Designing a minibinder for a TetR/AcrR family regulator

The target is a TetR/AcrR family transcriptional regulator from Burkholderiaceae.

Target sequence: MRMASQKSTGTLSAGSGQAKSPQRARGHARVAALLAAASSEFAEKGYDGATMTAIAARAGSSIGSLYQFFPTKDQIAGALIESYLDMLTETFRKLREAAPTLDLSLLASRLTRTFLKFRTIHPAFGVLVETYSYALPGTVGIRETLRGEIESVLAAVAPHLAPAEIGVRAAVIQQLMKAAVAINGDTSLAGRKAAIDELEGLMQHYLHDAIRVAR

Starting binder: MTKEEVKEILRELFEQFKKQGMSAEQISFFLQYALRRYAKDASEDFREDSEEFIEELIEELESE

A model of the two together, with the target as the first chain:
């Protein structure tokens, strides 16, 4: 493999990346409008049912303009996923910063409900990330990325744990968080709220055990 | 661009999203998306002022 990957020394932030061009600013606004329209179409119709024509229409854009920004449905879905992951990463960053001073029951509740709350607010996220059969851009490495965020939260409250143990526990925590989503989506279960409360209790006990290990 | 020009763009997006019936949380998400890319290298003051304006827009929506 070449050593040419060290060419980053020339990539200065130009310092003028603020919207100094009205056309650039309106381009960013148009992209935001297209992503918003796509999120609604994916949420309402699923990935297969959403069409570029319907997305453009909802955005108030010509289909030609849409294609100039996003040549395919896969590409607009990938950009949307990337935007959701940026927000989730920010959510975990805030949780990591607060975690050392939070009551343990509150930390457990926030962790348990992070994915559930996010999917409730942004239903297109669930539609897109659970559609592995489409091989969408931006879905590669999602599980590992989000597990890394969980590892960071755990490390903030249990810094004495070795990295390997943090990794194992974060993987378990990730599955508990996904279980909350699954339980909430089980329309055949009458006691969904109670089941999620039980899951919070399990999360709390698990976090408590991790914090106390080898102290 | 000036703070007023940025606020005009944010207002236009807000009205479009509101017309589409998006929730307050979704509107906030996409306005913040636009702001982060639009004002990527902006000063802290500029960014904070724009974020405060987004909060004002969301409050306006929720008061309806």
């Amino acid at each position: 493999m070449r050593m040419a990957s060290q060419k980053s020394t020339g990539t200065l932030s130009a310092g003028s990346g603020q919207a100094k061009s009205p056309q650039r600013a309106r381009g960013h606004a148009r992209v935001a409008a297209l992503l918003a329209a796509a999120s609604s179409e994916f949420a309402e119709k699923g990935y297969d049912g959403a069409t570029m024509t319907a997305i453009a229409a909802r955005a108030g854009s010509s289909i030609g303009s849409l294609y100039q920004f996003f040549p395919t449905k896969d590409q607009i879905a990938g950009a949307l996923i990337e935007s959701y992951l940026d927000m989730l990463t920010e959510t975990f960053r805030k949780l990591r910063e607060a975690a050392p001073t939070l009551d343990l029951s509150l930390l457990a509740s926030r962790l348990t409900r992070t994915f559930l709350k996010f999917r409730t607010i942004h239903p297109a996220f669930g539609v897109l990330v659970e559609t592995y059969s489409y091989a969408l851009p931006g879905t590669v490495g999602i599980r590992e990325t989000l597990r890394g965020e969980i590892e960071s939260v755990l490390a903030a409250v249990a810094p004495h744990l070795a990295p390997a143990e943090i990794g194992v526990r974060a993987a378990v925590i990730q599955q508990l968080m996904k279980a909350a989503v699954a339980i909430n989506g089980d329309t055949s279960l009458a006691g969904r709220k109670a089941a999620i409360d039980e899951l919070e209790g399990l999360m709390q006990h698990y976090l408590h055990d991790a914090i106390r290990v080898a102290r | 661009m000036t703070k007023e020009e940025v606020k005009e763009i944010l207002r236009e997006l807000f009205e479009q999203f509101k017309k589409q019936g998006m929730s307050a949380e979704q509107i906030s998400f996409f306005l913040q998306y636009a702001l982060r890319r639009y004002a990527k290298d902006a000063s802290e003051d500029f960014r904070e002022d724009s974020e405060e304006f987004i909060e004002e827009l969301i409050e306006e929506l929720e008061s309806e």

All structures and outcomes here are computed predictions, untested by experiment.

The first design is Q20M+R37S. Binder Gln20 hydrogen-bonds to the backbone of target Arg58, and binder Arg37 rests against target His28. The pair is predicted to strengthen the interaction and becomes the running best. Met20 trades the hydrogen bond for nonpolar contact with target Ala36, Ala37 and Arg58, while Ser37 still meets His28. Methionine plausibly suits this alanine-rich surface, though either substitution could supply the gain.

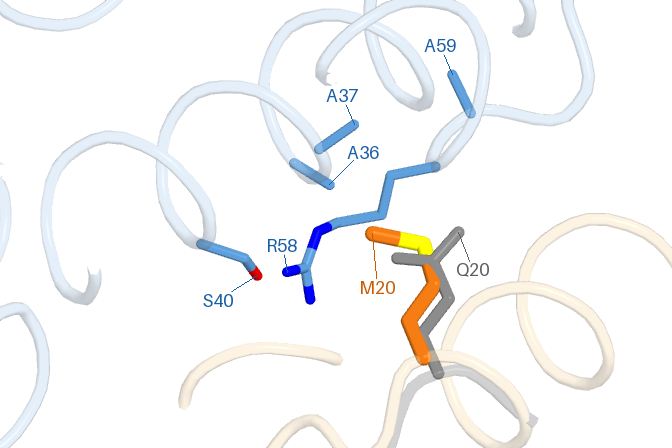
Q20M near target Ala36, Ala37 and Arg58, with the old side chain gray, the new one orange and target residues blue. Dashes in these pictures mark polar contacts in a single prediction; the text counts only contacts that most of the models share.

M20E+F29W changes that methionine and binder Phe29, which sits among target Ser83, Tyr84, Met87 and His122. Predicted affinity is far lower than for the running best. The binder shifts, Glu20 keeps only Arg58, and Trp29 loses Ser83 and Tyr84. A charge probably suits the alanines poorly, and tryptophan may be too bulky for its site.

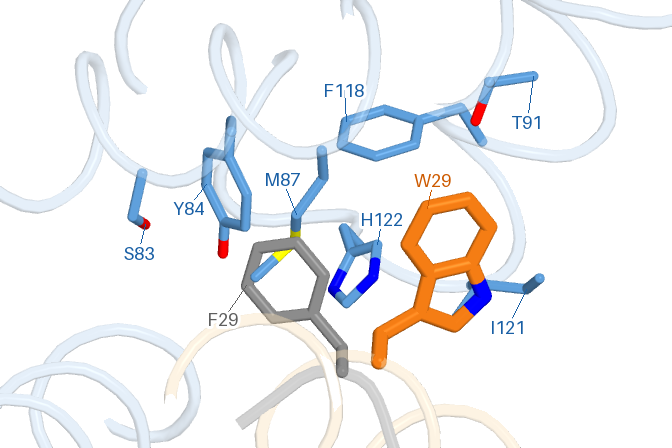
F29W with target Ser83, Tyr84, Met87 and His122.

In M1L+F17L, binder Met1 starts against target Ser21, Pro22 and Ala25, and binder Phe17 against target Ala33 and Ala36. This design is probably tighter than the running best and replaces it. Leu1 adds target Lys20. Leu17 only grazes Ala36, but binder Leu13 and Met20 now reach Ala33, and Met20 exchanges target Arg58 for Ala59. Removing the ring may let these neighbours settle onto the target helix.

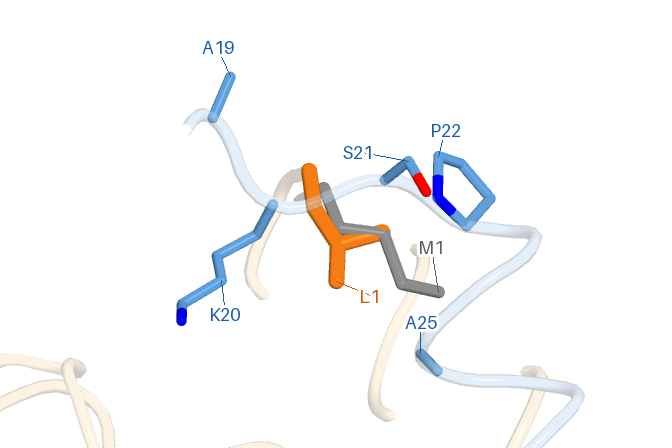
M1L beside target Lys20, Ser21, Pro22 and Ala25.

F30L+A34V alters binder Phe30, which contacts target Leu35, Ala36 and Leu80, and binder Ala34, which lies lightly against target His28, Ala29 and Ala32. Predicted affinity falls sharply, and the binder cannot be placed reliably on the target. Without trustworthy contacts the cause is open: leucine may underfill the ring's space, or beta-branched valine may sit badly in the helix.

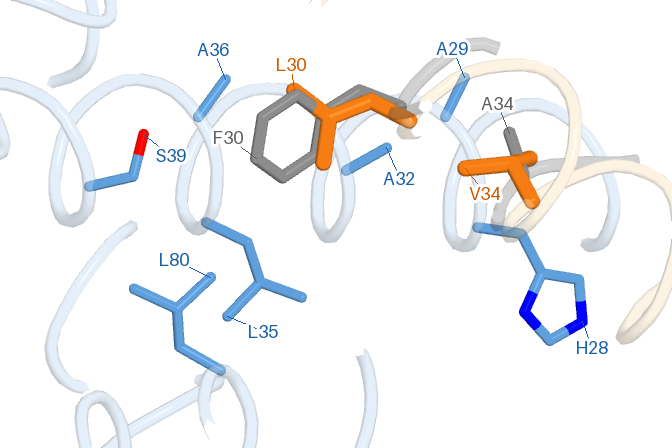
F30L+A34V laid onto the earlier design's pose, with target His28, Ala32, Leu35 and Leu80.

L17Y+Q26M replaces binder Leu17, at the edge of target Ala36, and binder Gln26, which hydrogen-bonds to the backbone of target Ile121. The predicted verdict is severe impairment. Met26 cannot make that bond and only brushes the target. Tyr17 covers target Ala33 and Ala36, while binder Leu13 and Met20 lose Ala33, as when position 17 was phenylalanine. Both the missing bond and the restored ring are plausible costs.

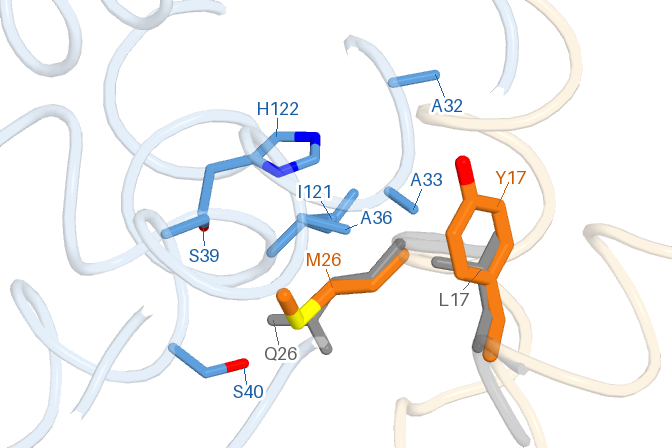
L17Y+Q26M with target Ala33, Ala36, Ile121 and His122.

M22H+E64A changes binder Met22, a loop residue against target Ala36, and binder Glu64, which has no lasting target contact. The pair appears inconsequential for predicted binding and is not kept. His22 stays on Ala36 and adds a hydrogen bond to its backbone, while Ala64 remains uninvolved. The new bond may only repay the cost of taking polar groups out of water.

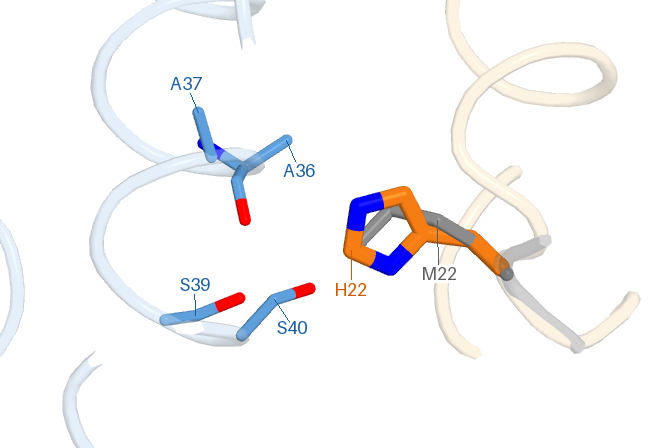
M22H near target Ala36, Ala37, Ser39 and Ser40.

L1M+M22H combines the same loop substitution with a reversal at binder Leu1, which lies along target Lys20, Ser21, Pro22 and Ala25. It is predicted to leave the interaction much as it is. Met1 keeps those contacts, and His22 again bonds to target Ala36. Leucine thus seems unnecessary at position 1, which indirectly points to F17L as the source of the earlier gain.

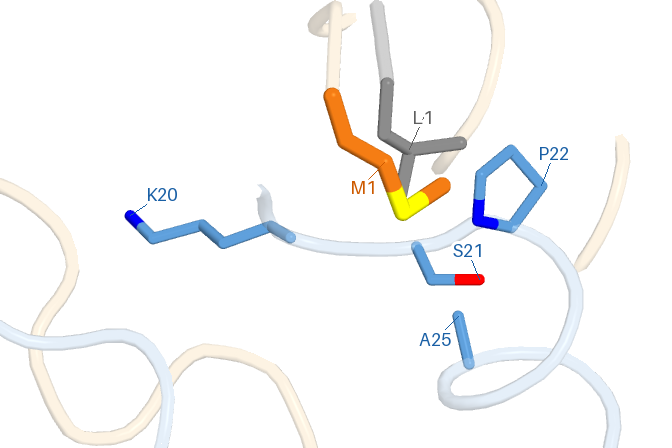
L1M with target Lys20, Ser21, Pro22 and Ala25.

M22H+F53Y again replaces the methionine on target Ala36, along with binder Phe53, which makes no regular target contact. Expected affinity is similar to that of the running best. His22 repeats its backbone bond, and Tyr53 stays off the target. In each pairing, then, this extra hydrogen bond brings no evident benefit.

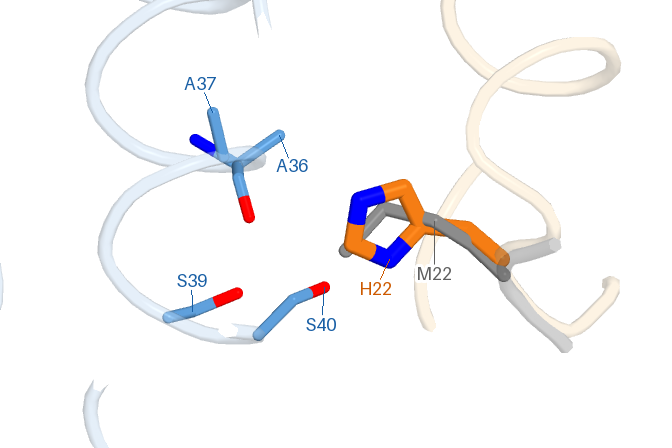
M22H beside target Ala36 and Ser39.

K3A+S63A changes binder Lys3 and Ser63, neither of which consistently touches the target. The design is probably indistinguishable from the running best, which stays. Ala3 just grazes target Leu12 and Ala63 makes no lasting contact, so both seem too peripheral to matter.

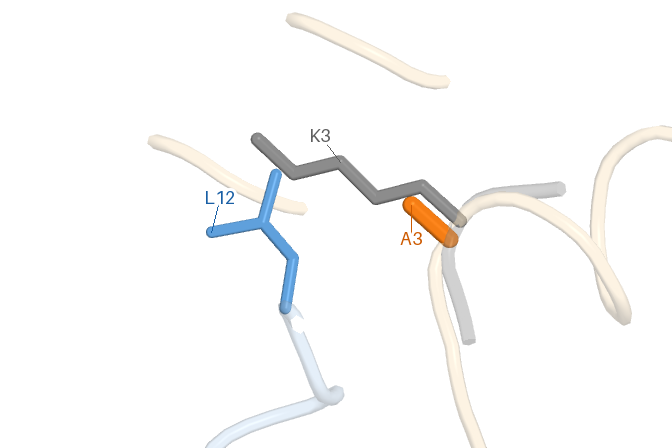
K3A near target Leu12.

E25F+A34G replaces binder Glu25, against target Ile121, and binder Ala34, close to target His28, Ala29 and Ala32. Modelled affinity drops steeply. Phe25 still meets Ile121, and Gly34 keeps only a faint contact with Ala32. These small contact changes hardly explain the loss. Glycine may destabilize the binding helix, but its effect cannot be separated from that of E25F.

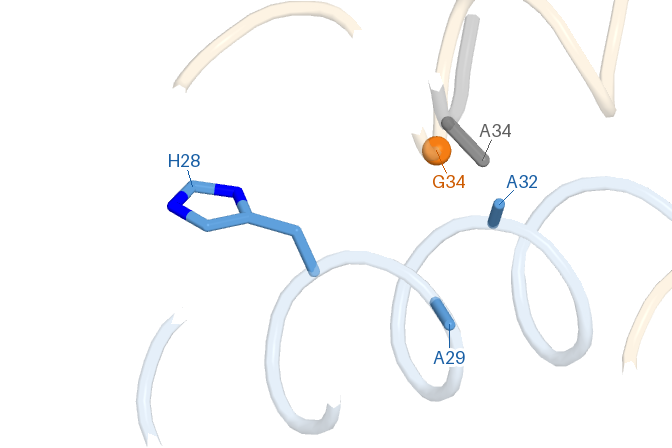
A34G facing target His28, Ala29 and Ala32.

L13A+Y33H shrinks binder Leu13, which covers target Ala29, Ala32 and Ala33, and binder Tyr33, which spans target Val31, Ala32, Leu35 and Ser83. The prediction is impaired binding. Ala13 scarcely reaches Ala29, and His33 loses Val31 while gaining a hydrogen bond to Ser83. That bond probably cannot make up for the nonpolar surface given up.

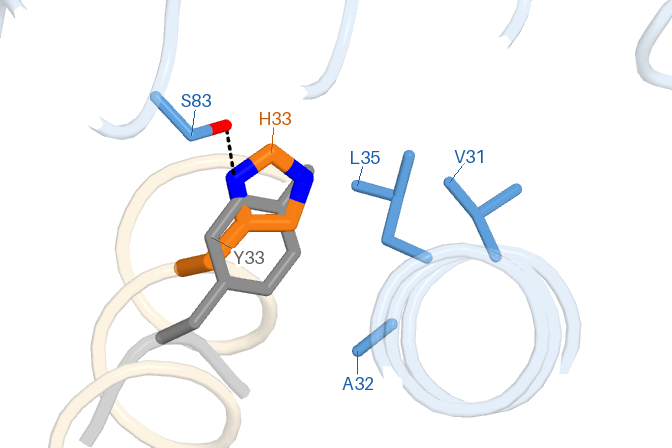
Y33H among target Val31, Ala32, Leu35 and Ser83.

L1Q+E8H changes binder Leu1, on the target stretch from Lys20 to Ala25, and binder Glu8, which skims target Arg26. It appears neutral for computed binding and is set aside. Gln1 holds no persistent contact, and His8 remains marginal to Arg26. The packing at the binder's N-terminus therefore looks dispensable.

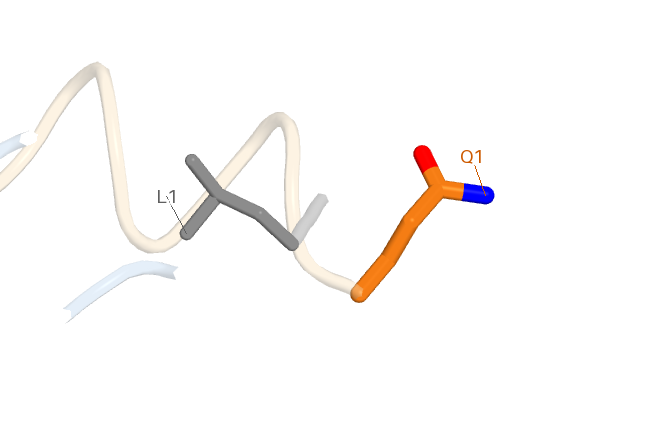
L1Q, with the old binder laid onto the new pose and no target residue near enough to draw.

F30Y+A34F alters binder Phe30, against target Leu35, Ala36 and Leu80, and binder Ala34, beside target His28, Ala29 and Ala32. The interaction is predicted to stay about as strong, so the running best is unchanged. Tyr30 loses Leu80 but hydrogen-bonds to target Ser39, and Phe34 lies on target Ala25, His28 and Ala29. Gains and losses may cancel. Position 34 can evidently hold a large ring in this pairing, so bulk alone is unlikely to explain the result with valine.

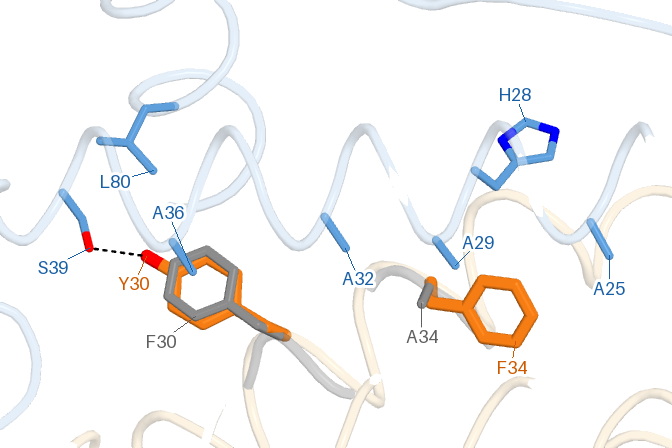
F30Y+A34F with target Ala25, His28, Ala29, Ser39 and Leu80.

F29L+F30M replaces adjacent binder rings: Phe29, among target Ser83, Tyr84, Met87 and His122, and Phe30, on target Leu35, Ala36 and Leu80. Predicted affinity is lower than for the running best. Leu29 meets only target Ile121, and Met30 moves to Ala32, Ala36 and Met87. Binder Tyr33 slides from target Val31 and Ala32 toward Asp86 and Met87, and binder Arg36 forms a salt bridge with Asp86. The rings likely hold this helix in a position that the new contacts cannot match.

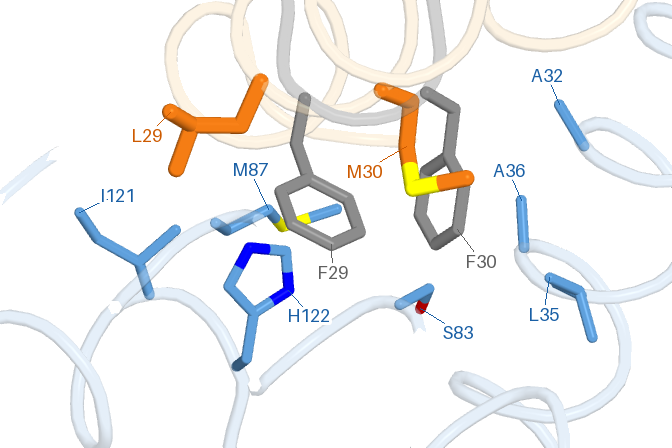
F29L+F30M with target Leu35, Ala36, Met87 and Ile121.

I9T+L13M changes binder Ile9, on target Ala25 and Arg26, and binder Leu13, on target Ala29, Ala32 and Ala33. This design is probably much looser than the running best. Thr9 keeps only Ala25, Met13 keeps only Ala29, and binder Tyr33 loses target Val31. Since methionine is also nonpolar, shape may matter as much as hydrophobicity here, although the smaller, polar threonine could account for the loss.

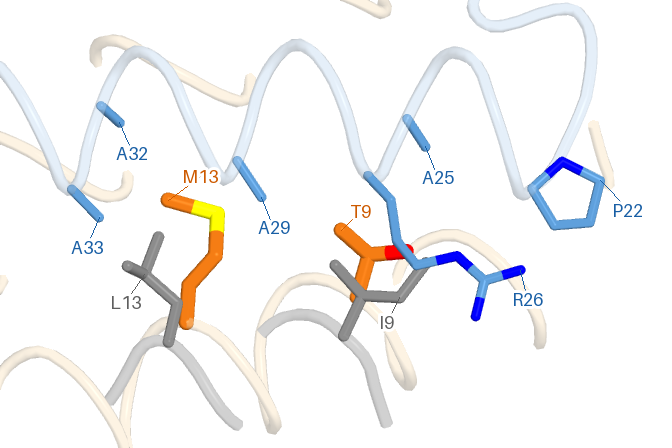
I9T+L13M along target Ala25, Arg26, Ala29, Ala32 and Ala33.

E5V+D41W replaces binder Glu5, against target Pro22, and binder Asp41, which just reaches target Lys20. Expected affinity falls. Val5 and Trp41 make essentially the same contacts as before, so these do not explain the outcome. One possibility is that the acidic side chains complement this lysine- and arginine-rich part of the target.

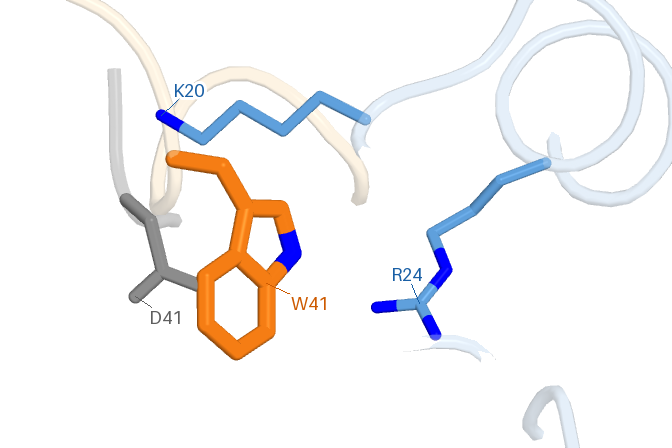
D41W near target Lys20 and Arg24.

L13K+A34S puts polar residues at binder Leu13, over target Ala29, Ala32 and Ala33, and binder Ala34, near target His28, Ala29 and Ala32. The predicted verdict is a large impairment, with no dependable bound arrangement. Burying lysine against alanines would be costly and is a plausible cause, though serine may contribute.

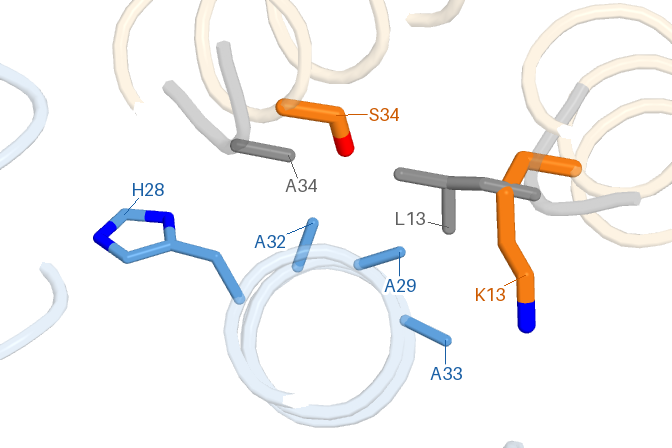
L13K+A34S with target His28, Ala29, Ala32 and Ala33.

The best design overall carries M1L+F17L+Q20M+R37S. It is predicted to bind far better than the start, with a confidently modelled interface.

Final binder: LTKEEVKEILRELFEQLKKMGMSAEQISFFLQYALRSYAKDASEDFREDSEEFIEELIEELESE

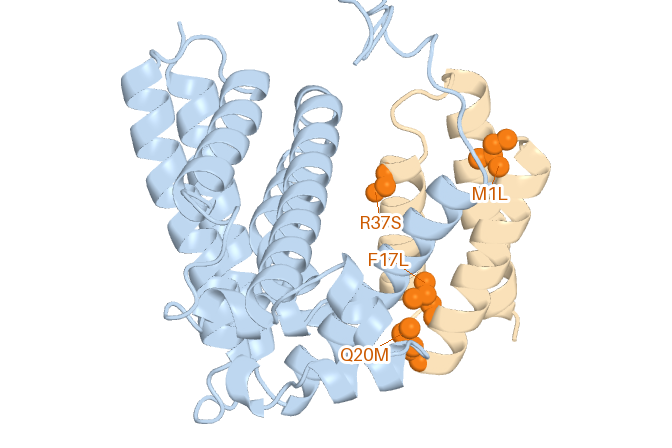
The final complex, with the target pale blue, the binder pale orange and side chains that differ from the start as orange spheres.

The predictions favor close nonpolar coverage of the target's alanine-rich helix from Ala25 to Ala37. Binder Ile9, Leu13 and Met20 provide it, with leucine preferred to a ring at position 17, apparently to leave its neighbours room. On the binder's second helix they favor aromatics: Phe29 by target Tyr84, Met87 and His122, phenylalanine or possibly tyrosine at 30 by target Leu35, and Tyr33 across target Val31 and Ser83. Binder Gln26 seems worth keeping for its bond to the backbone of target Ile121. Binder Glu12 forms a salt bridge with target Arg26, though its contribution is untested.

Substitutions always came in pairs, so preferences at single positions are inferences. The predictions disfavor charge at binder positions 13 and 20, alanine or methionine at 13, tryptophan or leucine at 29, and loss of the ring at 30. They also disfavor designs with glycine, serine or valine at 34, and replacing Glu5 and Asp41 together with nonpolar residues. The binder's termini and position 22 look tolerant, and no design that adds a hydrogen bond to the target is predicted to bind better.